Changing a minibinder against a rhodanese domain-containing protein

Our target is a rhodanese domain-containing protein from Alphaproteobacteria.

Here is the target sequence: MDCVWLNSNLHNANVRIFDCSTFLNYTDDHPTKPYDVVSGFSEYKKAHIPNSAFLDLQNSFSKKGSAYSFTLPELTELAVAFQHEGVGNNCHVILYSRNGIQWATRFWWMLYVVGYKKVSILNGGFQEWLNLGLQQRLK

And here is the starting minibinder: QIRRATAQEARDFMIAQLGDEGSPKEIQKLDIPDGMSLEEIREILVERNPSMAEPMDELLEVLR

Every structure we discuss is modelled, and every effect on binding is a computed estimate that no experiment has tested.

We begin with A to D at binder position 16, and interaction with the target is predicted to be strongly disfavoured. A16, in the binder's first helix, rests against target Q102 and W103, and its backbone hydrogen bonds to R106. With aspartate, no reliable bound arrangement emerges. A larger, charged group probably fits badly where a methyl sat.

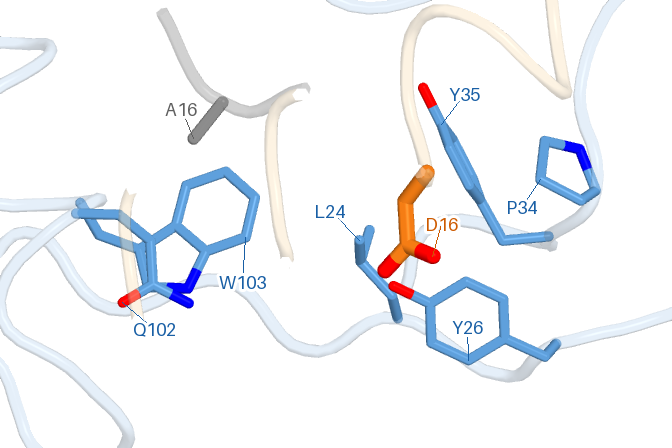
A to D at position 16, overlaid on the earlier pose, with the old side chain gray, the new one orange, and target residues including Q102 and W103 blue. Dashes in these pictures mark polar contacts in a single prediction; the text goes by what most predictions agree on, which may be fewer bonds.

Next is L to F at position 59, and the predicted hold on the target is looser. This fourth-helix residue keeps target T105 and W108 and adds I121. But binder V62 loses W108, and binder Q17 loses its hydrogen bond to T105, so the ring may be crowding its neighbours.

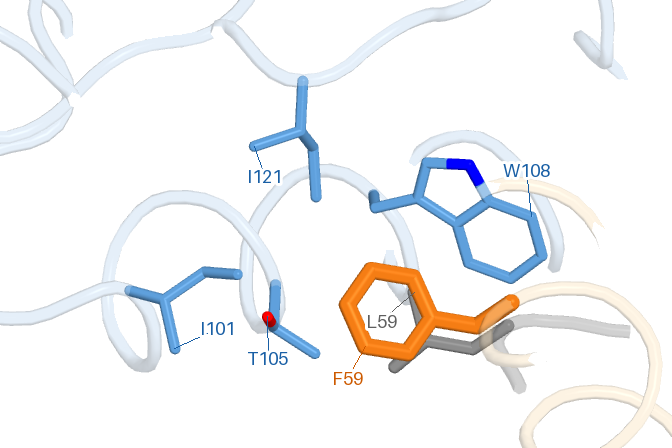
L to F at position 59, with target T105, W108 and I121.

Now we take I to R at position 2, A to K at position 16 and P to L at position 55. Together they push predicted binding far downward. Binder I2 lay against target I101, A16 against Q102 and W103, and P55 against Y112. The variant cannot be placed with confidence, and this step cannot apportion the blame.

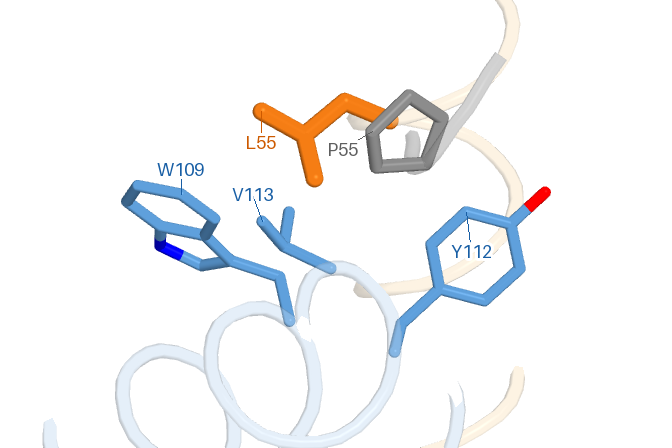
P to L at position 55, overlaid on the earlier pose beside target W109 and Y112.

With L to I at position 63, the variant is expected to bind far less avidly than the running best, still our starting design. Leucine only grazes target I101, T105 and I121, yet its isomer leaves no convincing complex. The contacts don't explain this, though branching near the backbone may suit the helix less well.

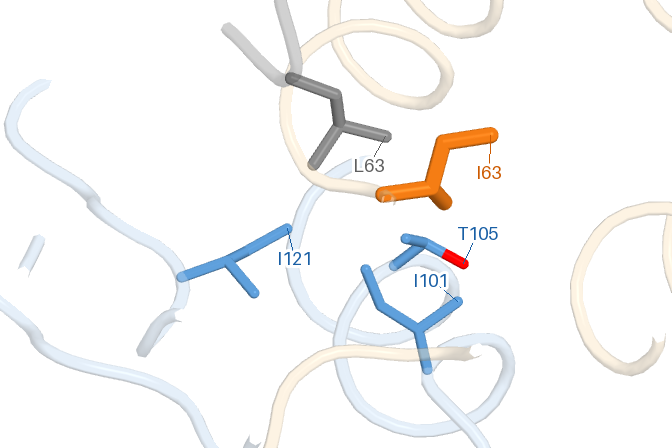
L to I at position 63, overlaid on the earlier pose near target I101, T105 and I121.

For M to I at position 14 with V to M at position 62, the modelled interface is likely better than that of the running best. Position 14 has no lasting target contact either way. Methionine 62 keeps target W108 and also reaches I121, as a long, flexible, nonpolar chain can. Binder F13 and L63 now meet target I101, and binder E58 forms a salt bridge with K117, although binder Q28 loses its hydrogen bond to Y26. Neither change is tested alone, and both go forward.

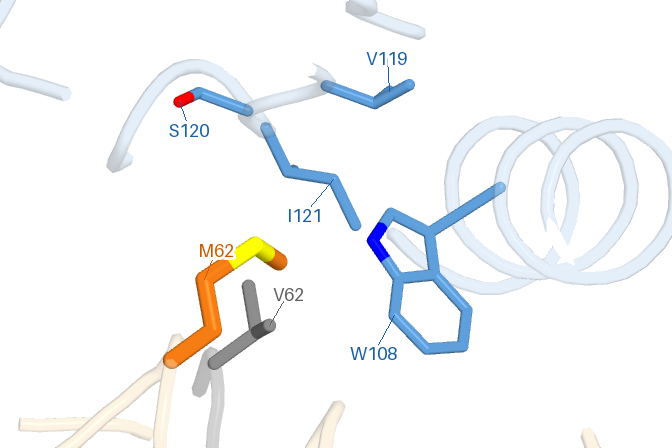
V to M at position 62, with target W108 and I121.

If we change Q to Y at position 28, binding is expected to be better. In the second helix, glutamine touched target Y26 and P34, while tyrosine touches only P34. The benefit may be indirect: binder Q8 gains a hydrogen bond to target Y26, and binder I15 reaches L24 and F70, even as the second helix sheds other contacts. The tyrosine joins the running best.

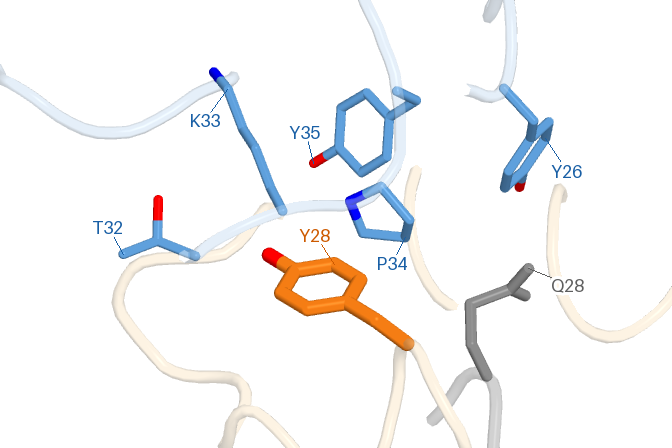
Q to Y at position 28, with target Y26 and P34.

Under P to V at position 55, the predicted interaction is essentially unaffected. Valine keeps target Y112 and adds W109, but binder E54 loses its hydrogen bond to Y112, and binder D20 loses some contact with S69. Gains and losses may cancel, and proline stays.

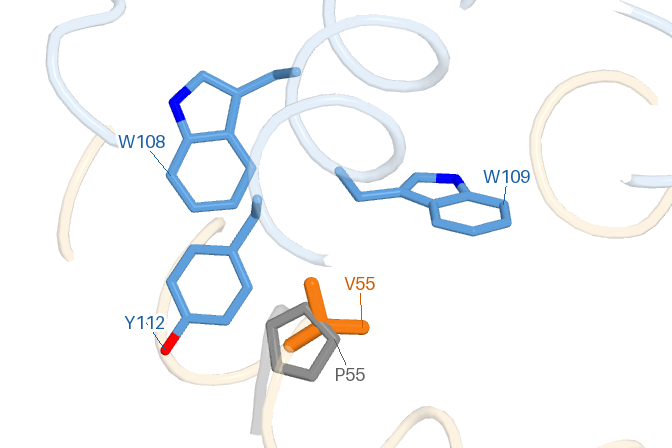
P to V at position 55, with target W109 and Y112.

This step pairs R to V at position 11 with I to F at position 15, and the modelled hold is much looser. Binder R11 only brushed target Y26, whereas I15 nestled among L24, Y26, Y35 and F70. No dependable pose is found. A rigid ring may overfill that space, but we cannot exclude an effect of losing the arginine.

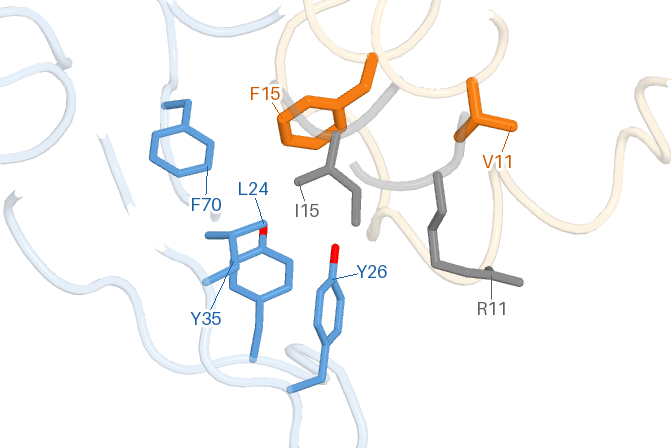
R to V at position 11 and I to F at position 15, with target L24, Y26, Y35 and F70.

Consider A to S at position 16, E to K at position 21 and E to L at position 58. Basically, they send predicted binding sharply downward. Serine and leucine keep their predecessors' contacts, while lysine gives up target Y68. Binder Q17 also loses hydrogen bonds to target W109 and the R106 backbone. That disturbed network may matter, though no single change is isolated.

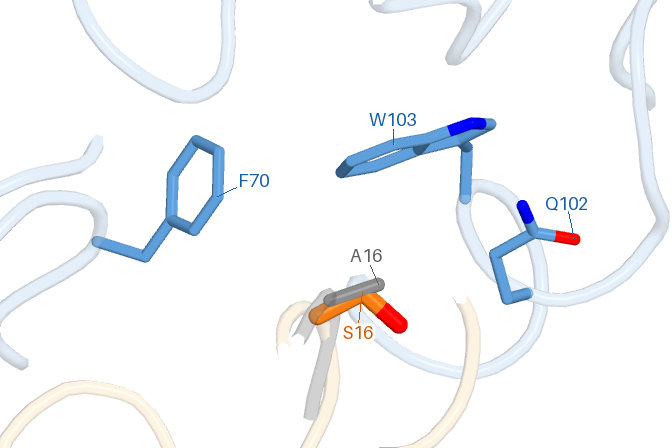
A to S at position 16, with target F70, Q102 and W103.

The variant with L to Y at position 18 is predicted to bind less avidly than the running best. Either side chain only skims target R106, and the binder even gains contacts elsewhere, so the interface offers no clear explanation.

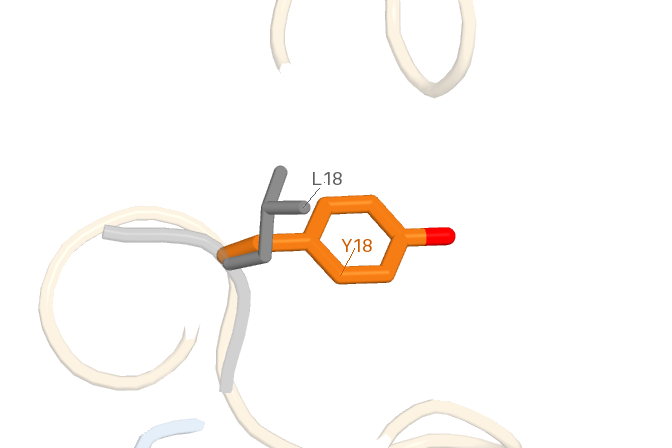
L to Y at position 18, with no target residue close enough to draw.

For A to K at position 16, now alone, the computed interface is likely far worse than that of the running best. Alanine's close fit against target Q102 and W103 gives way to no credible complex. Since both positive and negative side chains fare badly here, I infer a shortage of room, or a cost to burying any charge.

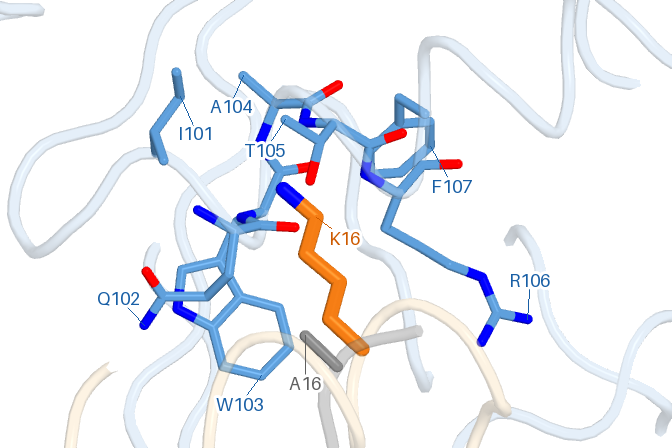
A to K at position 16, overlaid on the earlier pose beside target Q102, W103 and R106.

If we make L to A at position 63, binding is expected to be much poorer. Leucine touches target I101 in the running best, and alanine falls short of it. Far away, binder D20 shifts from target Y68 and S69 toward T71. The leucine may help seat the whole binder.

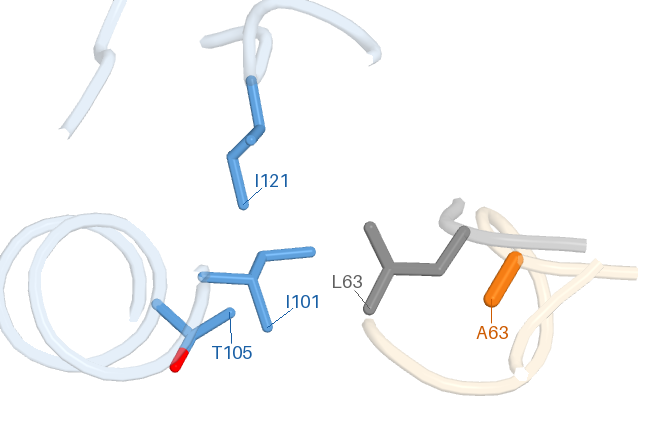
L to A at position 63, with target I101, T105 and I121.

With Q to F at position 17 and D to K at position 20, interaction is predicted to be heavily disfavoured. Binder Q17 hydrogen bonded to target T105, W109 and the backbone of Q102 and R106. Phenylalanine's ring cannot do that, and lies against F70, Q102, W103 and R106 instead. Binder D20 had a salt bridge to target K33 and hydrogen bonds to S69, while lysine makes only glancing contact. The binder adopts a different pose, plausibly because both polar anchors are gone.

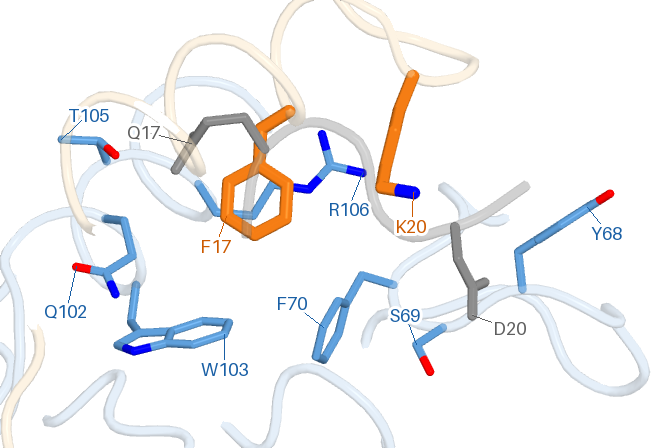
Q to F at position 17 and D to K at position 20, with target S69, F70, Q102 and R106.

The change here is Y to M at position 28, and the predicted hold is neither noticeably tighter nor looser. Methionine keeps target P34 and adds Y26, suggesting that this position needs no aromatic ring. The running best keeps its tyrosine.

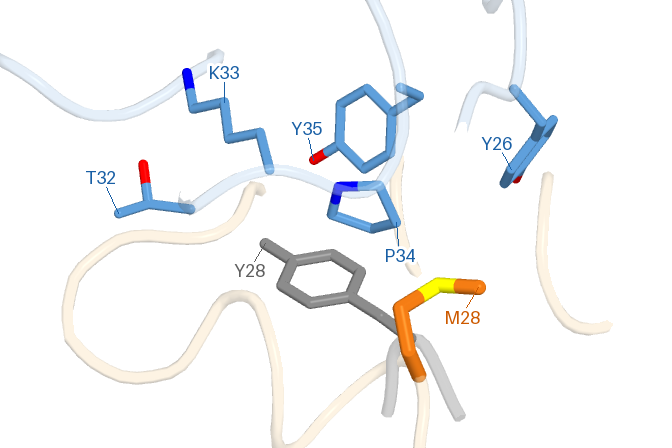
Y to M at position 28, with target Y26 and P34.

Changing R to L at position 4 pushes predicted binding upward. Neither residue, in this binder loop, has a stable contact with the target. Binder D20 gains a hydrogen bond to target S69, and binder I15 loses L24, which hardly explains the improvement. We carry the leucine forward.

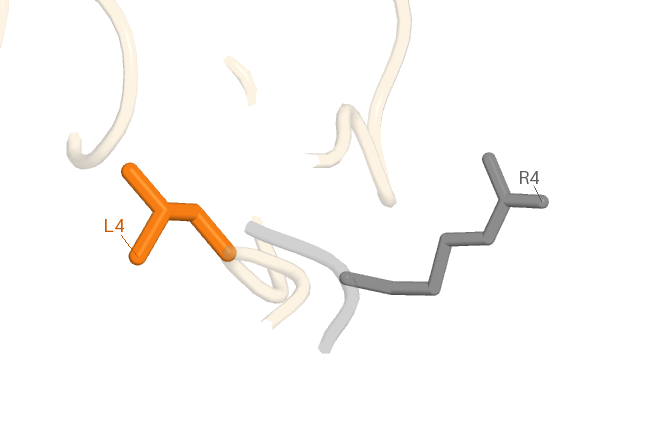
R to L at position 4, with no target residue near enough to show.

With K to E at position 25, the variant is expected to bind about as well as the running best. Lysine only brushes target P31 and T32 here, and glutamate makes no persistent contact, so reversing the charge probably has little to disturb. Lysine stays.

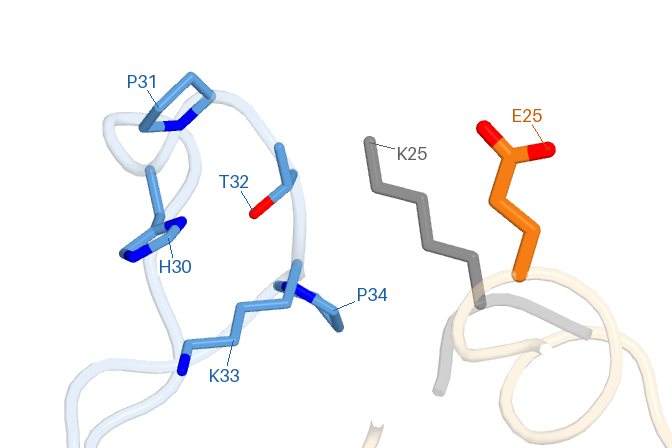
K to E at position 25, with target H30 through P34.

For A to P at position 16, D to E at position 20 and E to R at position 58, the expected interface is far worse than that of the running best. Positions 16 and 58 keep their contacts. The longer glutamate at 20 loses target K33, Y68 and S69 and touches T71 instead. Proline may also strain the first helix, where binder F13 loses target T105, but we cannot separate these effects.

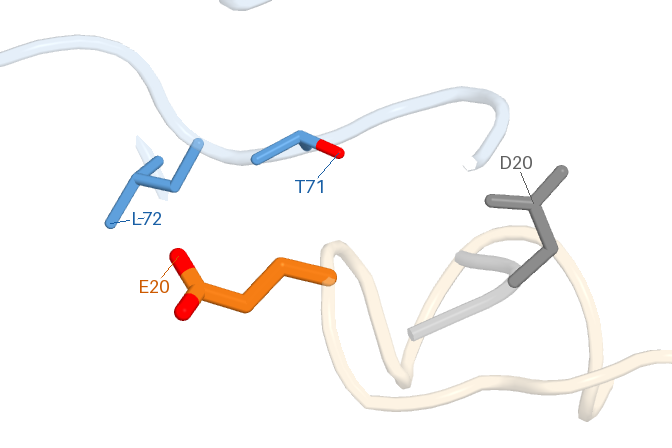
D to E at position 20, with the old binder overlaid on the new pose near target T71 and L72.

If we combine Y to Q at position 28, D to P at position 31 and M to K at position 52, binding is predicted to be better. The restored glutamine touches target Y26 as well as P34, and position 31 stays out of steady contact. Lysine lies against target W109 as methionine did, perhaps helped by attraction between its charge and the ring. Binder E58 regains its salt bridge to target K117, while binder D20 loses its bridge to K33 and gains T71. All three changes are kept, with no way to divide the credit.

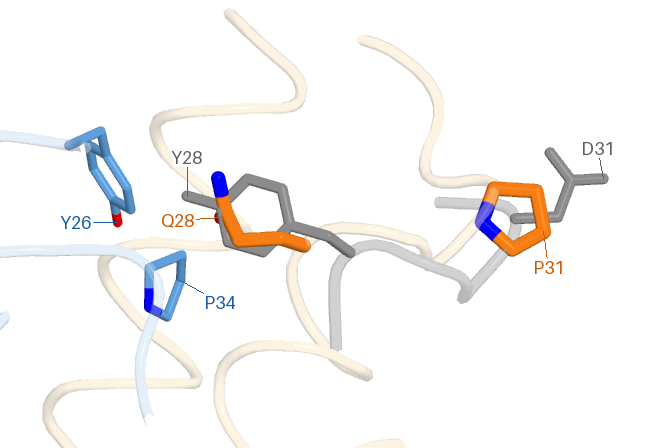
Y to Q at position 28 and D to P at position 31, with target Y26 and P34.

Under L to Q at position 63, predicted interaction is strongly disfavoured. Leucine now rests on target I101 and I121, and with glutamine no trustworthy pose appears. A polar amide is presumably a poor partner for those isoleucines. Given the isoleucine and alanine results at this position, shape and size seem to count too.

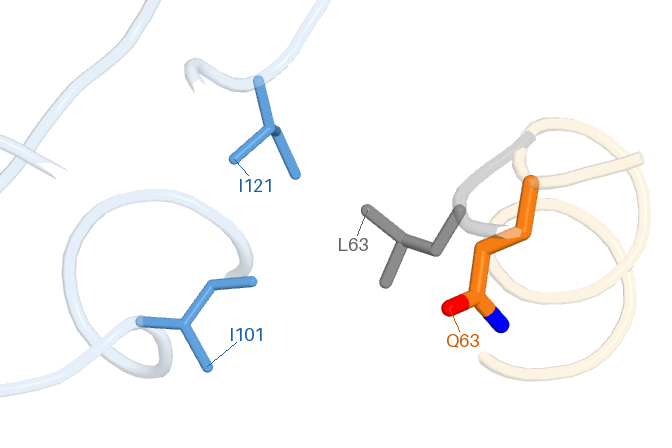
L to Q at position 63, with target I101 and I121.

That leaves our overall best, predicted to bind far better than the start. It carries R to L at position 4, M to I at position 14, D to P at position 31, M to K at position 52 and V to M at position 62.

Its sequence is: QIRLATAQEARDFIIAQLGDEGSPKEIQKLPIPDGMSLEEIREILVERNPSKAEPMDELLEMLR

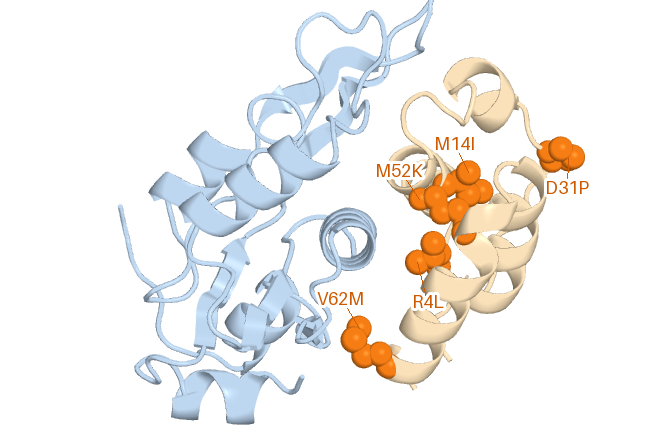
The whole final complex, with the target pale blue, the binder pale orange, and side chains that differ from the start as orange spheres.

So what does this target want? In the binder's first helix, the predictions favour a tiny alanine at 16 against target Q102 and W103, beside a glutamine at 17 that hydrogen bonds to the target helix. Nonpolar binder F13 and I15 flank them, while polar Q8 and D12 bond to target Y26. A short aspartate at 20 appears to suit the target loop from Y68 to T71, although positions 15, 17 and 20 are only changed alongside others.

In the fourth helix, the predictions favour aliphatic side chains, leucine at 59 and 63 and methionine at 62, over target I101, T105, W108 and I121. Binder K52 and P55 cover target W109, and binder E58 pairs with K117. In the second helix, binder P24, K25 and Q28 lie around target P34, with room for variety at 25 and 28.

What the predictions advise against is charge or bulk at 16, replacing the leucine at 63, aromatic rings at 18 and 59, and giving up the polar pair at 17 and 20.